Mutating a minibinder against a mycobacterial polyketide cyclase

The starting design was a 69-residue minibinder that laid two helices against its target, a polyketide cyclase from Mycobacteriaceae. All structures and binding effects described here were computed, and none was measured.

Target sequence: MPQVTISKDVPANPHTLWGVLSNFADVGWIPVAGQVDVHGEGVGMRRAIHGNGATPVVETLTSIDHTRMQLGYSISDNPLPVSRFEALVTVGGSDTGGSTLTWLVDYDPSGSTEADAAAARDAIEAVYEMMAGWLADAASAKGSP

Starting binder sequence: NSSSAADRASEAFAVFIALLRLLVRLYREKGMTKKEFREAMEIVMELVEEFREDGLTIEEVKEKLEEKV

Here is the predicted structure of the unmutated complex.
Amino acid sequence: MPQVTISKDVPANPHTLWGVLSNFADVGWIPVAGQVDVHGEGVGMRRAIHGNGATPVVETLTSIDHTRMQLGYSISDNPLPVSRFEALVTVGGSDTGGSTLTWLVDYDPSGSTEADAAAARDAIEAVYEMMAGWLADAASAKGSP
Amino acid sequence: NSSSAADRASEAFAVFIALLRLLVRLYREKGMTKKEFREAMEIVMELVEEFREDGLTIEEVKEKLEEKV
Repeated sequence: MPQVTISKDVPANPHTLWGVLSNFADVGWIPVAGQVDVHGEGVGMRRAIHGNGATPVVETLTSIDHTRMQLGYSISDNPLPVSRFEALVTVGGSDTGGSTLTWLVDYDPSGSTEADAAAARDAIEAVYEMMAGWLADAASAKGSP
Repeated sequence: NSSSAADRASEAFAVFIALLRLLVRLYREKGMTKKEFREAMEIVMELVEEFREDGLTIEEVKEKLEEKV
């Protein structure tokens, strides 16, 4: 059961960042997101990001803890080369006064070779490093409560 | 109008997804380093923007990705 941990320090207030992240219905922090449909509320809710002619990317909220600033989600029809994808993201305070974003990603590569495993891991790491930047930018834009 | 704006956003997302899949394939075929792969993700974002602004075809942006990586 492969896992990867992505952890980035970002220059955003932790509660502001958690506000962006925990509003699961709002994907405005994703600059490439297409039209989004949201189904349900709370744990079990889904957000579906549509591409023209492609199967939508569907993300399901599997857990949320506002005290720990932690949420879990799974992705079906993941564009990354994975057959199973579950993530747990945690916002923590940073020594520098900003935040630490940490994803623990539990996944299966969609192929069985070592090259398939490397591609899945490296794609997850690259995409999630980029996502950390997107979240930081969104939180900085909203940093004046 | 609003459906046209939604169509353009969905096209850009589809292009992003297509380029991401192509990059993964090139990574396996060309033996990129992890650093090269991360740099190529920045190129993917640039190409999505060029697609949005310049009316390039998906084939043109795929060719540009292959040239740059």

The binder's first helix ran from the target's Gly51 and Asn52, past the loop at Pro79 to Pro81, to a target helix bearing Asp116 and Asp122. The second binder helix lay along that same target helix, pairing basic side chains with its acids and setting methionines against its Met130. Each candidate was made from the best design so far, called the parent sequence.

1. The first candidate changed phenylalanine 13 to isoleucine and phenylalanine 16 to methionine, both in the binder's first helix. Phe13 had touched target Val32, Ile49, His50, Gly51 and Val57, and Phe16 had touched target Val32 and Met130. Predicted affinity decreased sharply. No reliable bound arrangement emerged. The rings probably supplied important hydrophobic packing, but the effects of the two mutations could not be separated.

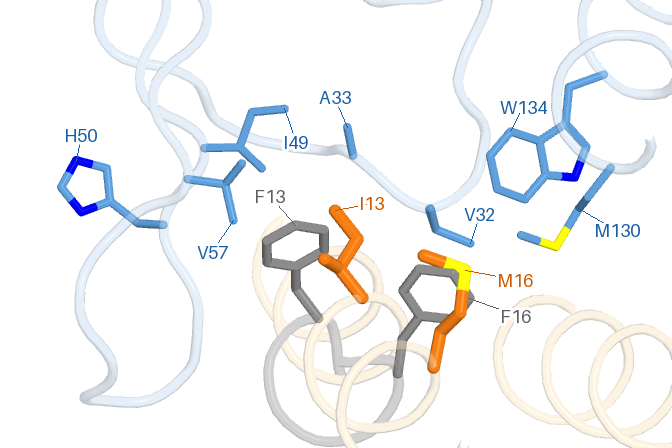
Phenylalanine 13 to isoleucine and phenylalanine 16 to methionine, with old side chains gray, new ones orange, and target residues including Val32, Ile49 and Met130 blue. These views use one predicted model apiece and draw its polar contacts as dashes; the text follows the consensus of the predictions, so the two can differ.

2. Mutating binder tyrosine 27 to phenylalanine removed the hydroxyl from a residue that lay against target Ala119 and Asp122 and hydrogen-bonded to the latter. Computed binding went down. The ring kept both neighbours but lost the hydrogen bond, which apparently mattered more than a new contact between binder Arg21 and target Pro79.

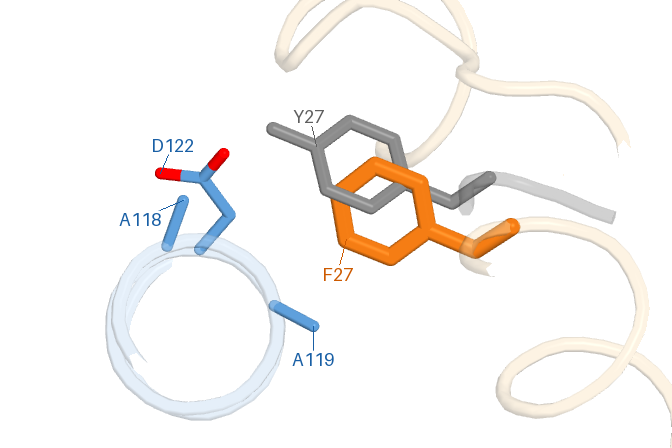
Tyrosine 27 to phenylalanine, beside target Ala118, Ala119 and Asp122.

3. The next mutation, alanine 14 to glycine, altered a first-helix residue resting on target Gly51. Predicted affinity was essentially unchanged, and the parent sequence was retained. Glycine only grazed Gly51, while binder Phe13 lost contact with target His50 and binder Met41 reached target Val127. The methyl group seemed to contribute little, or these small shifts cancelled.

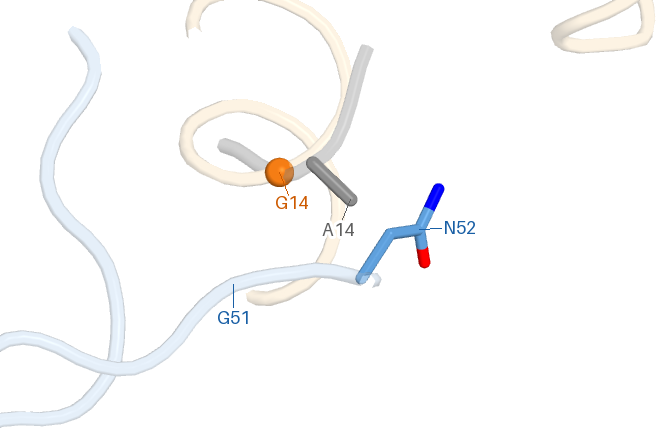
Alanine 14 to glycine, near target Gly51 and Asn52.

4. Changing binder phenylalanine 13 to leucine replaced the ring that met target Val32, Ile49, His50, Gly51 and Val57. The predicted effect was neutral, and the mutation was not kept. Leucine gave up His50 and Val57, and binder Leu20 parted from target Leu80. A new hydrogen bond between the backbones of Leu13 and target Val32 may have offset the lost packing.

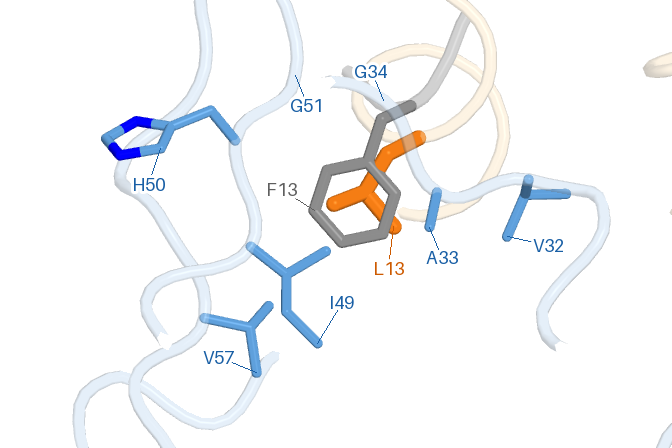
Phenylalanine 13 to leucine, among target residues including Val32, Ile49, His50 and Val57.

5. This candidate changed glutamate 11 to asparagine, where the binder's first helix leaned on target Asn52. Predicted affinity increased, and the candidate became the parent sequence. Asn11 formed a hydrogen bond to Asn52, and neighbouring binder Ser10 gained hydrogen bonds to the backbone of target Gln35 and His50. A shorter, neutral amide able to both donate and accept hydrogen bonds probably let this end of the helix fit the target's loops more closely.

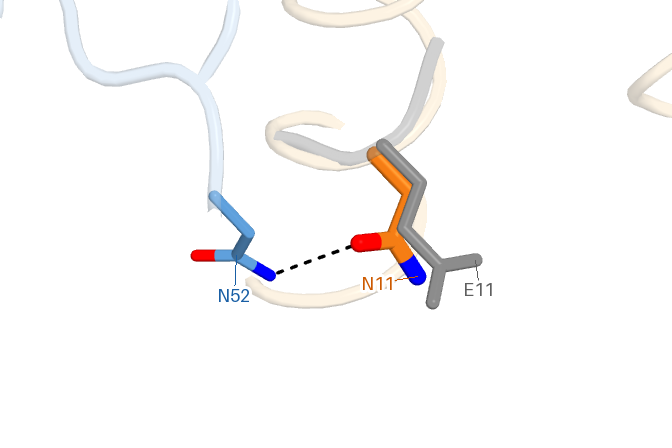
Glutamate 11 to asparagine, next to target Asn52.

6. Binder serine 10 was then mutated to glutamate. The serine had bonded to the backbone of target Gln35 and His50, touched Gly51 and shared a backbone hydrogen bond with Asn52. The predicted effect was negative. Glu10 made no lasting contact with the target, although binder Phe13 gained a backbone hydrogen bond with target Val32. Glutamate's long, charged side chain cannot donate hydrogen bonds as a hydroxyl does, which likely made it a poor partner for these loops.

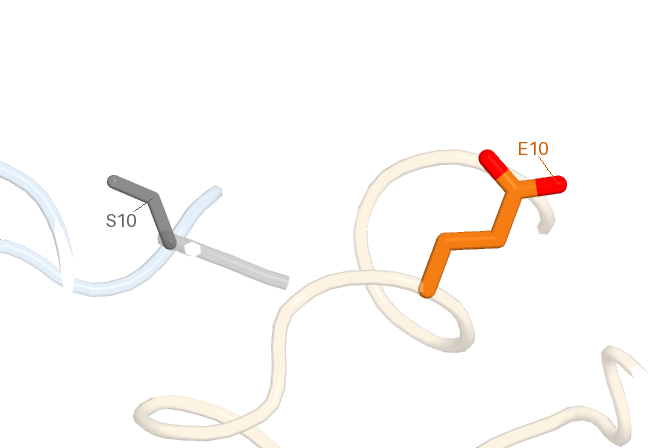
Serine 10 to glutamate, with the old binder overlaid on the new pose and no target residue near enough to draw.

7. The mutation of binder phenylalanine 13 to leucine was repeated with Asn11 present. Here the ring had touched target Val32, Ala33, Ile49, His50, Gly51 and Val57. Computed binding went down. Leucine again made the backbone bond to Val32 but packed only against Val32, Ile49 and Gly51. Binder Ser10 also lost its bonds to target Gln35 and His50 and its contact with Gly51. The previously neutral mutation may have cost more because this parent sequence had more interactions to disturb.

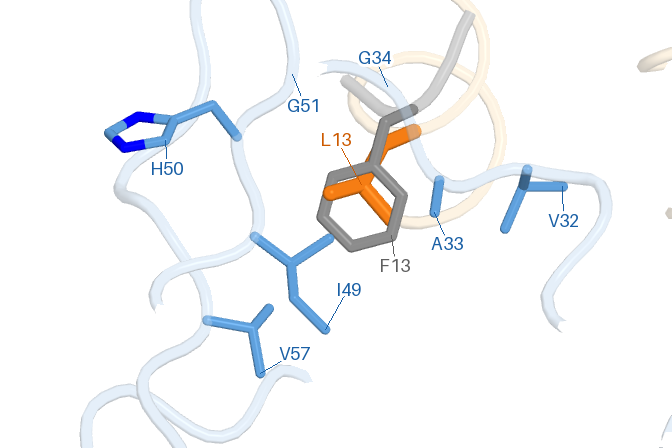
Phenylalanine 13 to leucine, with target residues including Val32, Ala33, His50 and Gly51.

8. Farther along the first helix, arginine 28 was changed to lysine. The arginine had formed a salt bridge with target Asp116 and rested against Ala119. Computed binding went up, and Lys28 joined Asn11 in the parent sequence. Lysine preserved the positive charge and both interactions, so the contacts did not explain the gain.

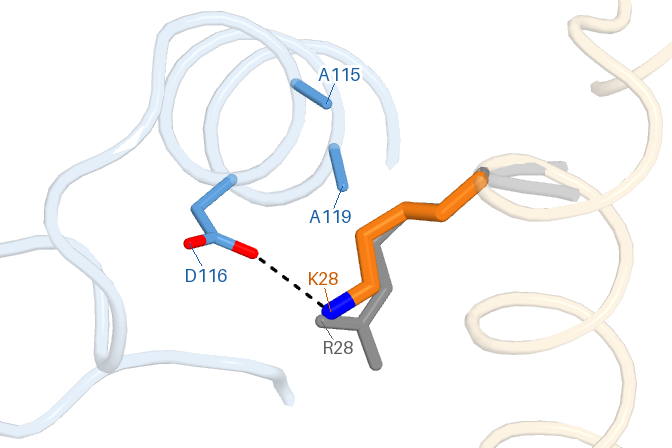
Arginine 28 to lysine, facing target Ala115, Asp116 and Ala119.

9. Two binder mutations came together, phenylalanine 13 to tyrosine and leucine 20 to phenylalanine. Phe13 had spanned target Val32 to Gly34, Ile49 to Gly51, and Val57, while Leu20 had sat on target Pro79 and Leu80. The predicted effect was strongly negative. Tyr13 lost target Ala33 and Gly34, Phe20 added target Val127, and binder Ser10 lost its bonds to target Gln35 and His50. The extra bulk may have shifted the helix, though neither mutation could be blamed individually.

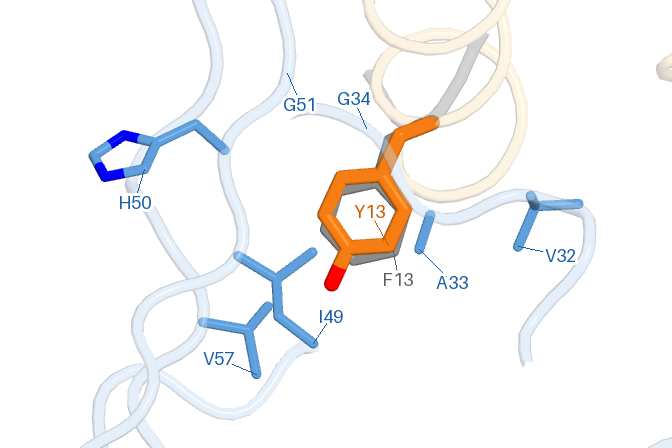
Phenylalanine 13 to tyrosine, among target residues including Val32, Ala33, Gly34 and Val57.

10. In the second helix, mutating arginine 38 to lysine altered a residue that formed salt bridges with target Glu125 and Glu129. Computed binding stayed about level, so the arginine remained. Lysine kept the bridge to Glu129 and lay against that residue and target Ala126, while binder Ala6 lost touch with target Gln35. The added packing perhaps made up for the missing bridge to Glu125.

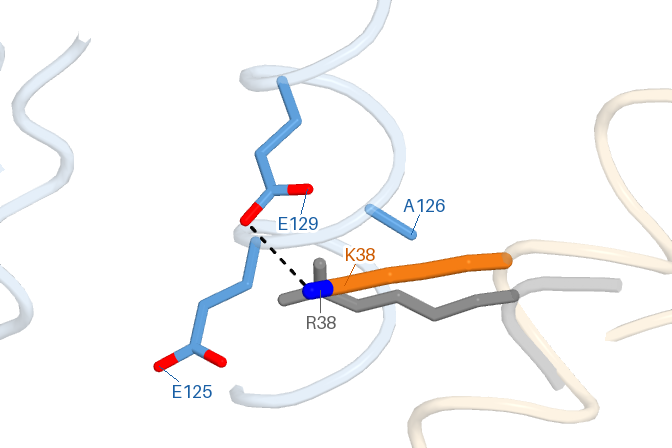
Arginine 38 to lysine, opposite target Glu125, Ala126 and Glu129.

11. The next candidate combined serine 4 to threonine with phenylalanine 37 to leucine. Binder Ser4 had no persistent target contact, whereas Phe37 on the second helix had covered target Asp122, Ala123 and Ala126. Predicted affinity increased, and both mutations entered the parent sequence. Thr4 likewise found no steady partner, Leu37 retained Asp122 and Ala126, and binder Ala6 lost its contact with target Gln35. Leucine might have fitted more easily against the target helix, but no new contact accounted for the gain, and neither mutation was tested alone.

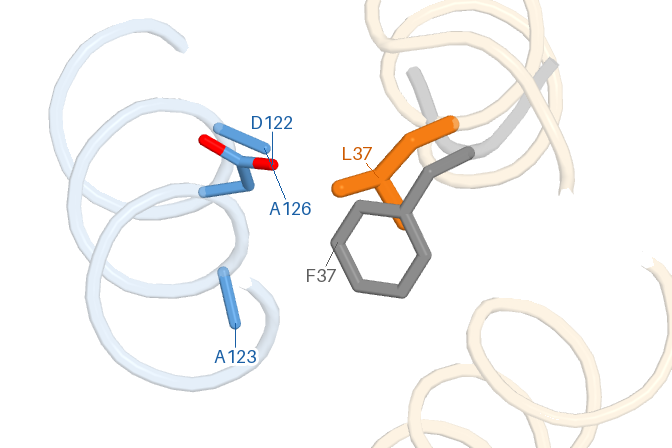
Phenylalanine 37 to leucine, against target Asp122, Ala123 and Ala126.

12. Binder leucine 20, which nestled against target Pro79, Leu80 and Val127, was mutated to lysine. Computed binding went down steeply. The binder could no longer be placed on the target with confidence. A likely cause was the cost of burying a charge among nonpolar side chains that offered it no partner.

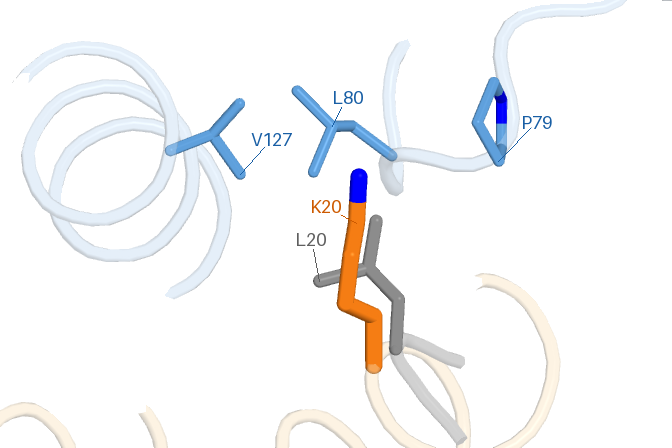
Leucine 20 to lysine, with target Pro79, Leu80 and Val127.

13. Phenylalanine 13 was mutated to leucine in the updated parent sequence, where the ring touched target Val32 to Gly34, Ile49 to Gly51, and Val57. Predicted affinity decreased. Leucine made its backbone bond with Val32 but missed Ala33, Gly34 and Val57, and binder Asp7 lost a backbone hydrogen bond to target Asn52. Together, the leucine candidates suggested that the ring became harder to replace once it reached more of the target loop following Val32.

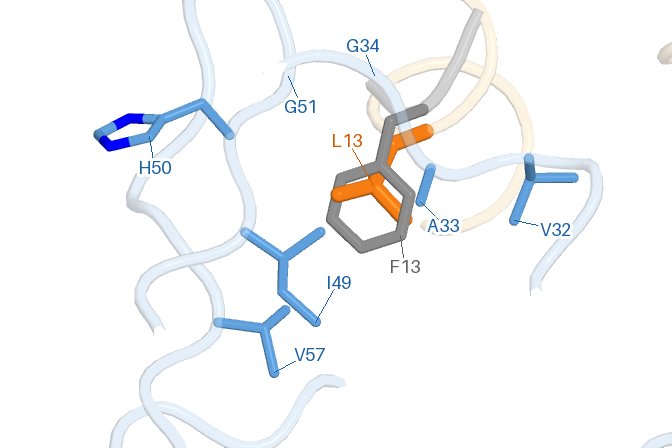
Phenylalanine 13 to leucine, near target residues including Ala33, Gly34, Ile49 and Val57.

14. The change of binder arginine 38 to lysine recurred, now beside Leu37. The arginine had paired with target Glu125 and Glu129 and also lain against the latter. Predicted affinity hardly moved, and the parent sequence stood. As before, lysine bridged only to Glu129 and touched target Ala126, suggesting that either positive side chain could serve this acidic patch.

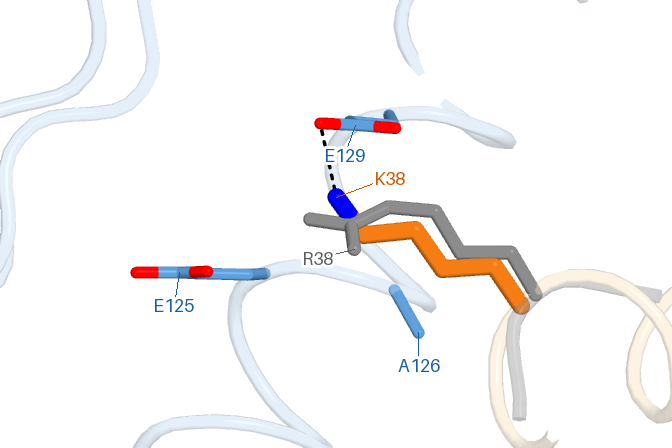
Arginine 38 to lysine, alongside target Glu125, Ala126 and Glu129.

15. Also in the second helix, lysine 34 was mutated to tyrosine. The lysine had rested on target Asp122 and formed a salt bridge with Glu125. The predicted effect was large and negative. No dependable model of the complex resulted, leaving the new contacts unknown. Exchanging a flexible, positive side chain for a bulky neutral ring probably removed an important attraction to the acidic target helix.

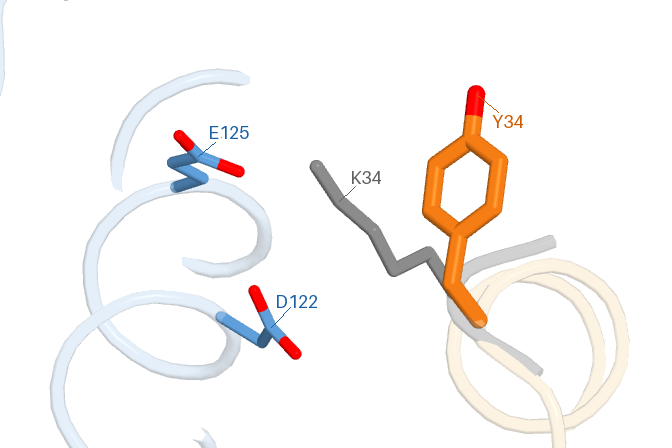
Lysine 34 to tyrosine, with the variant overlaid on the earlier design's pose beside target Asp122 and Glu125.

16. Binder serine 10 was changed to asparagine. The serine had hydrogen-bonded to the backbone of target Gln35 and His50 and, through its own backbone, to that of Asn52. Computed binding was about the same, and the mutation was not adopted. Asn10 kept the bonds to Gln35 and Asn52 and packed against target Gln35 and His50 to Asn52. The His50 bond disappeared, as did a backbone bond from binder Asp7 to target Asn52. Broader packing plausibly balanced these losses.

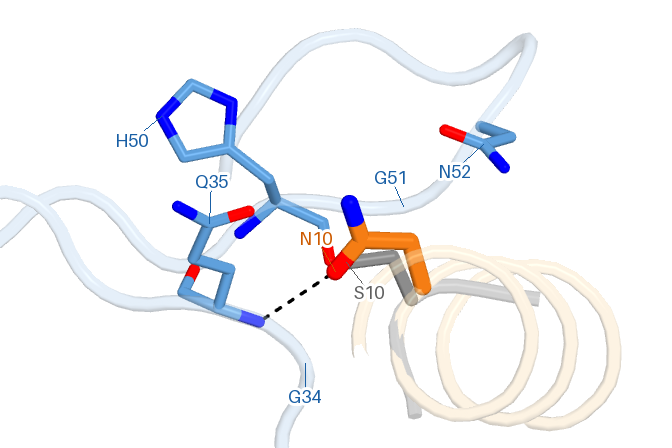
Serine 10 to asparagine, among target Gly34, Gln35, His50, Gly51 and Asn52.

The best design overall was candidate 11, which carried serine 4 to threonine, glutamate 11 to asparagine, arginine 28 to lysine and phenylalanine 37 to leucine. Its predicted affinity had increased greatly over the starting design, and its interface was modelled with confidence.

Final binder sequence: NSSTAADRASNAFAVFIALLRLLVRLYKEKGMTKKELREAMEIVMELVEEFREDGLTIEEVKEKLEEKV

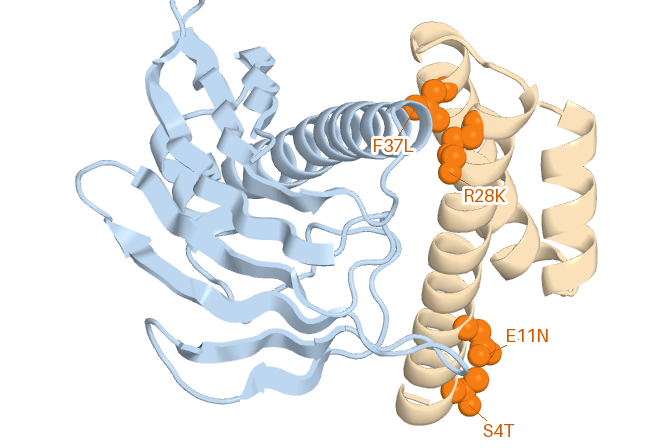
The whole final complex, with the target pale blue, the binder pale orange and side chains that differ from the start shown as orange spheres.

Against this target, the predictions favored a binder with a hydrophobic centre, neutral hydrogen-bonding groups at one end and positive charges at the other. In the centre, they favored phenylalanine at binder position 13, spanning target Val32, Ile49 and Val57, and leucine at position 20, against target Pro79, Leu80 and Val127. Binder Phe16, Ile17, Val24, Met41 and Met45 extended this surface, though none was mutated alone. Near the target's Asn52 loop, the preferred binder residues were serine or asparagine at position 10 and asparagine at 11, with alanine or glycine tolerated at 14.

Along the acidic target helix, the predictions favored a binder with hydrogen-bonding Tyr27, lysines at 28 and 34, and arginine or lysine at 38. Leu37 was favorable in combination with Thr4. The binder changes they disfavored were glutamate at 10 or 11, lysine at 20, loss of the hydroxyl at 27, tyrosine at 34 and, once Asn11 was present, leucine at 13. Pairing Ile13 with Met16, or Tyr13 with Phe20, was also predicted to weaken binding greatly.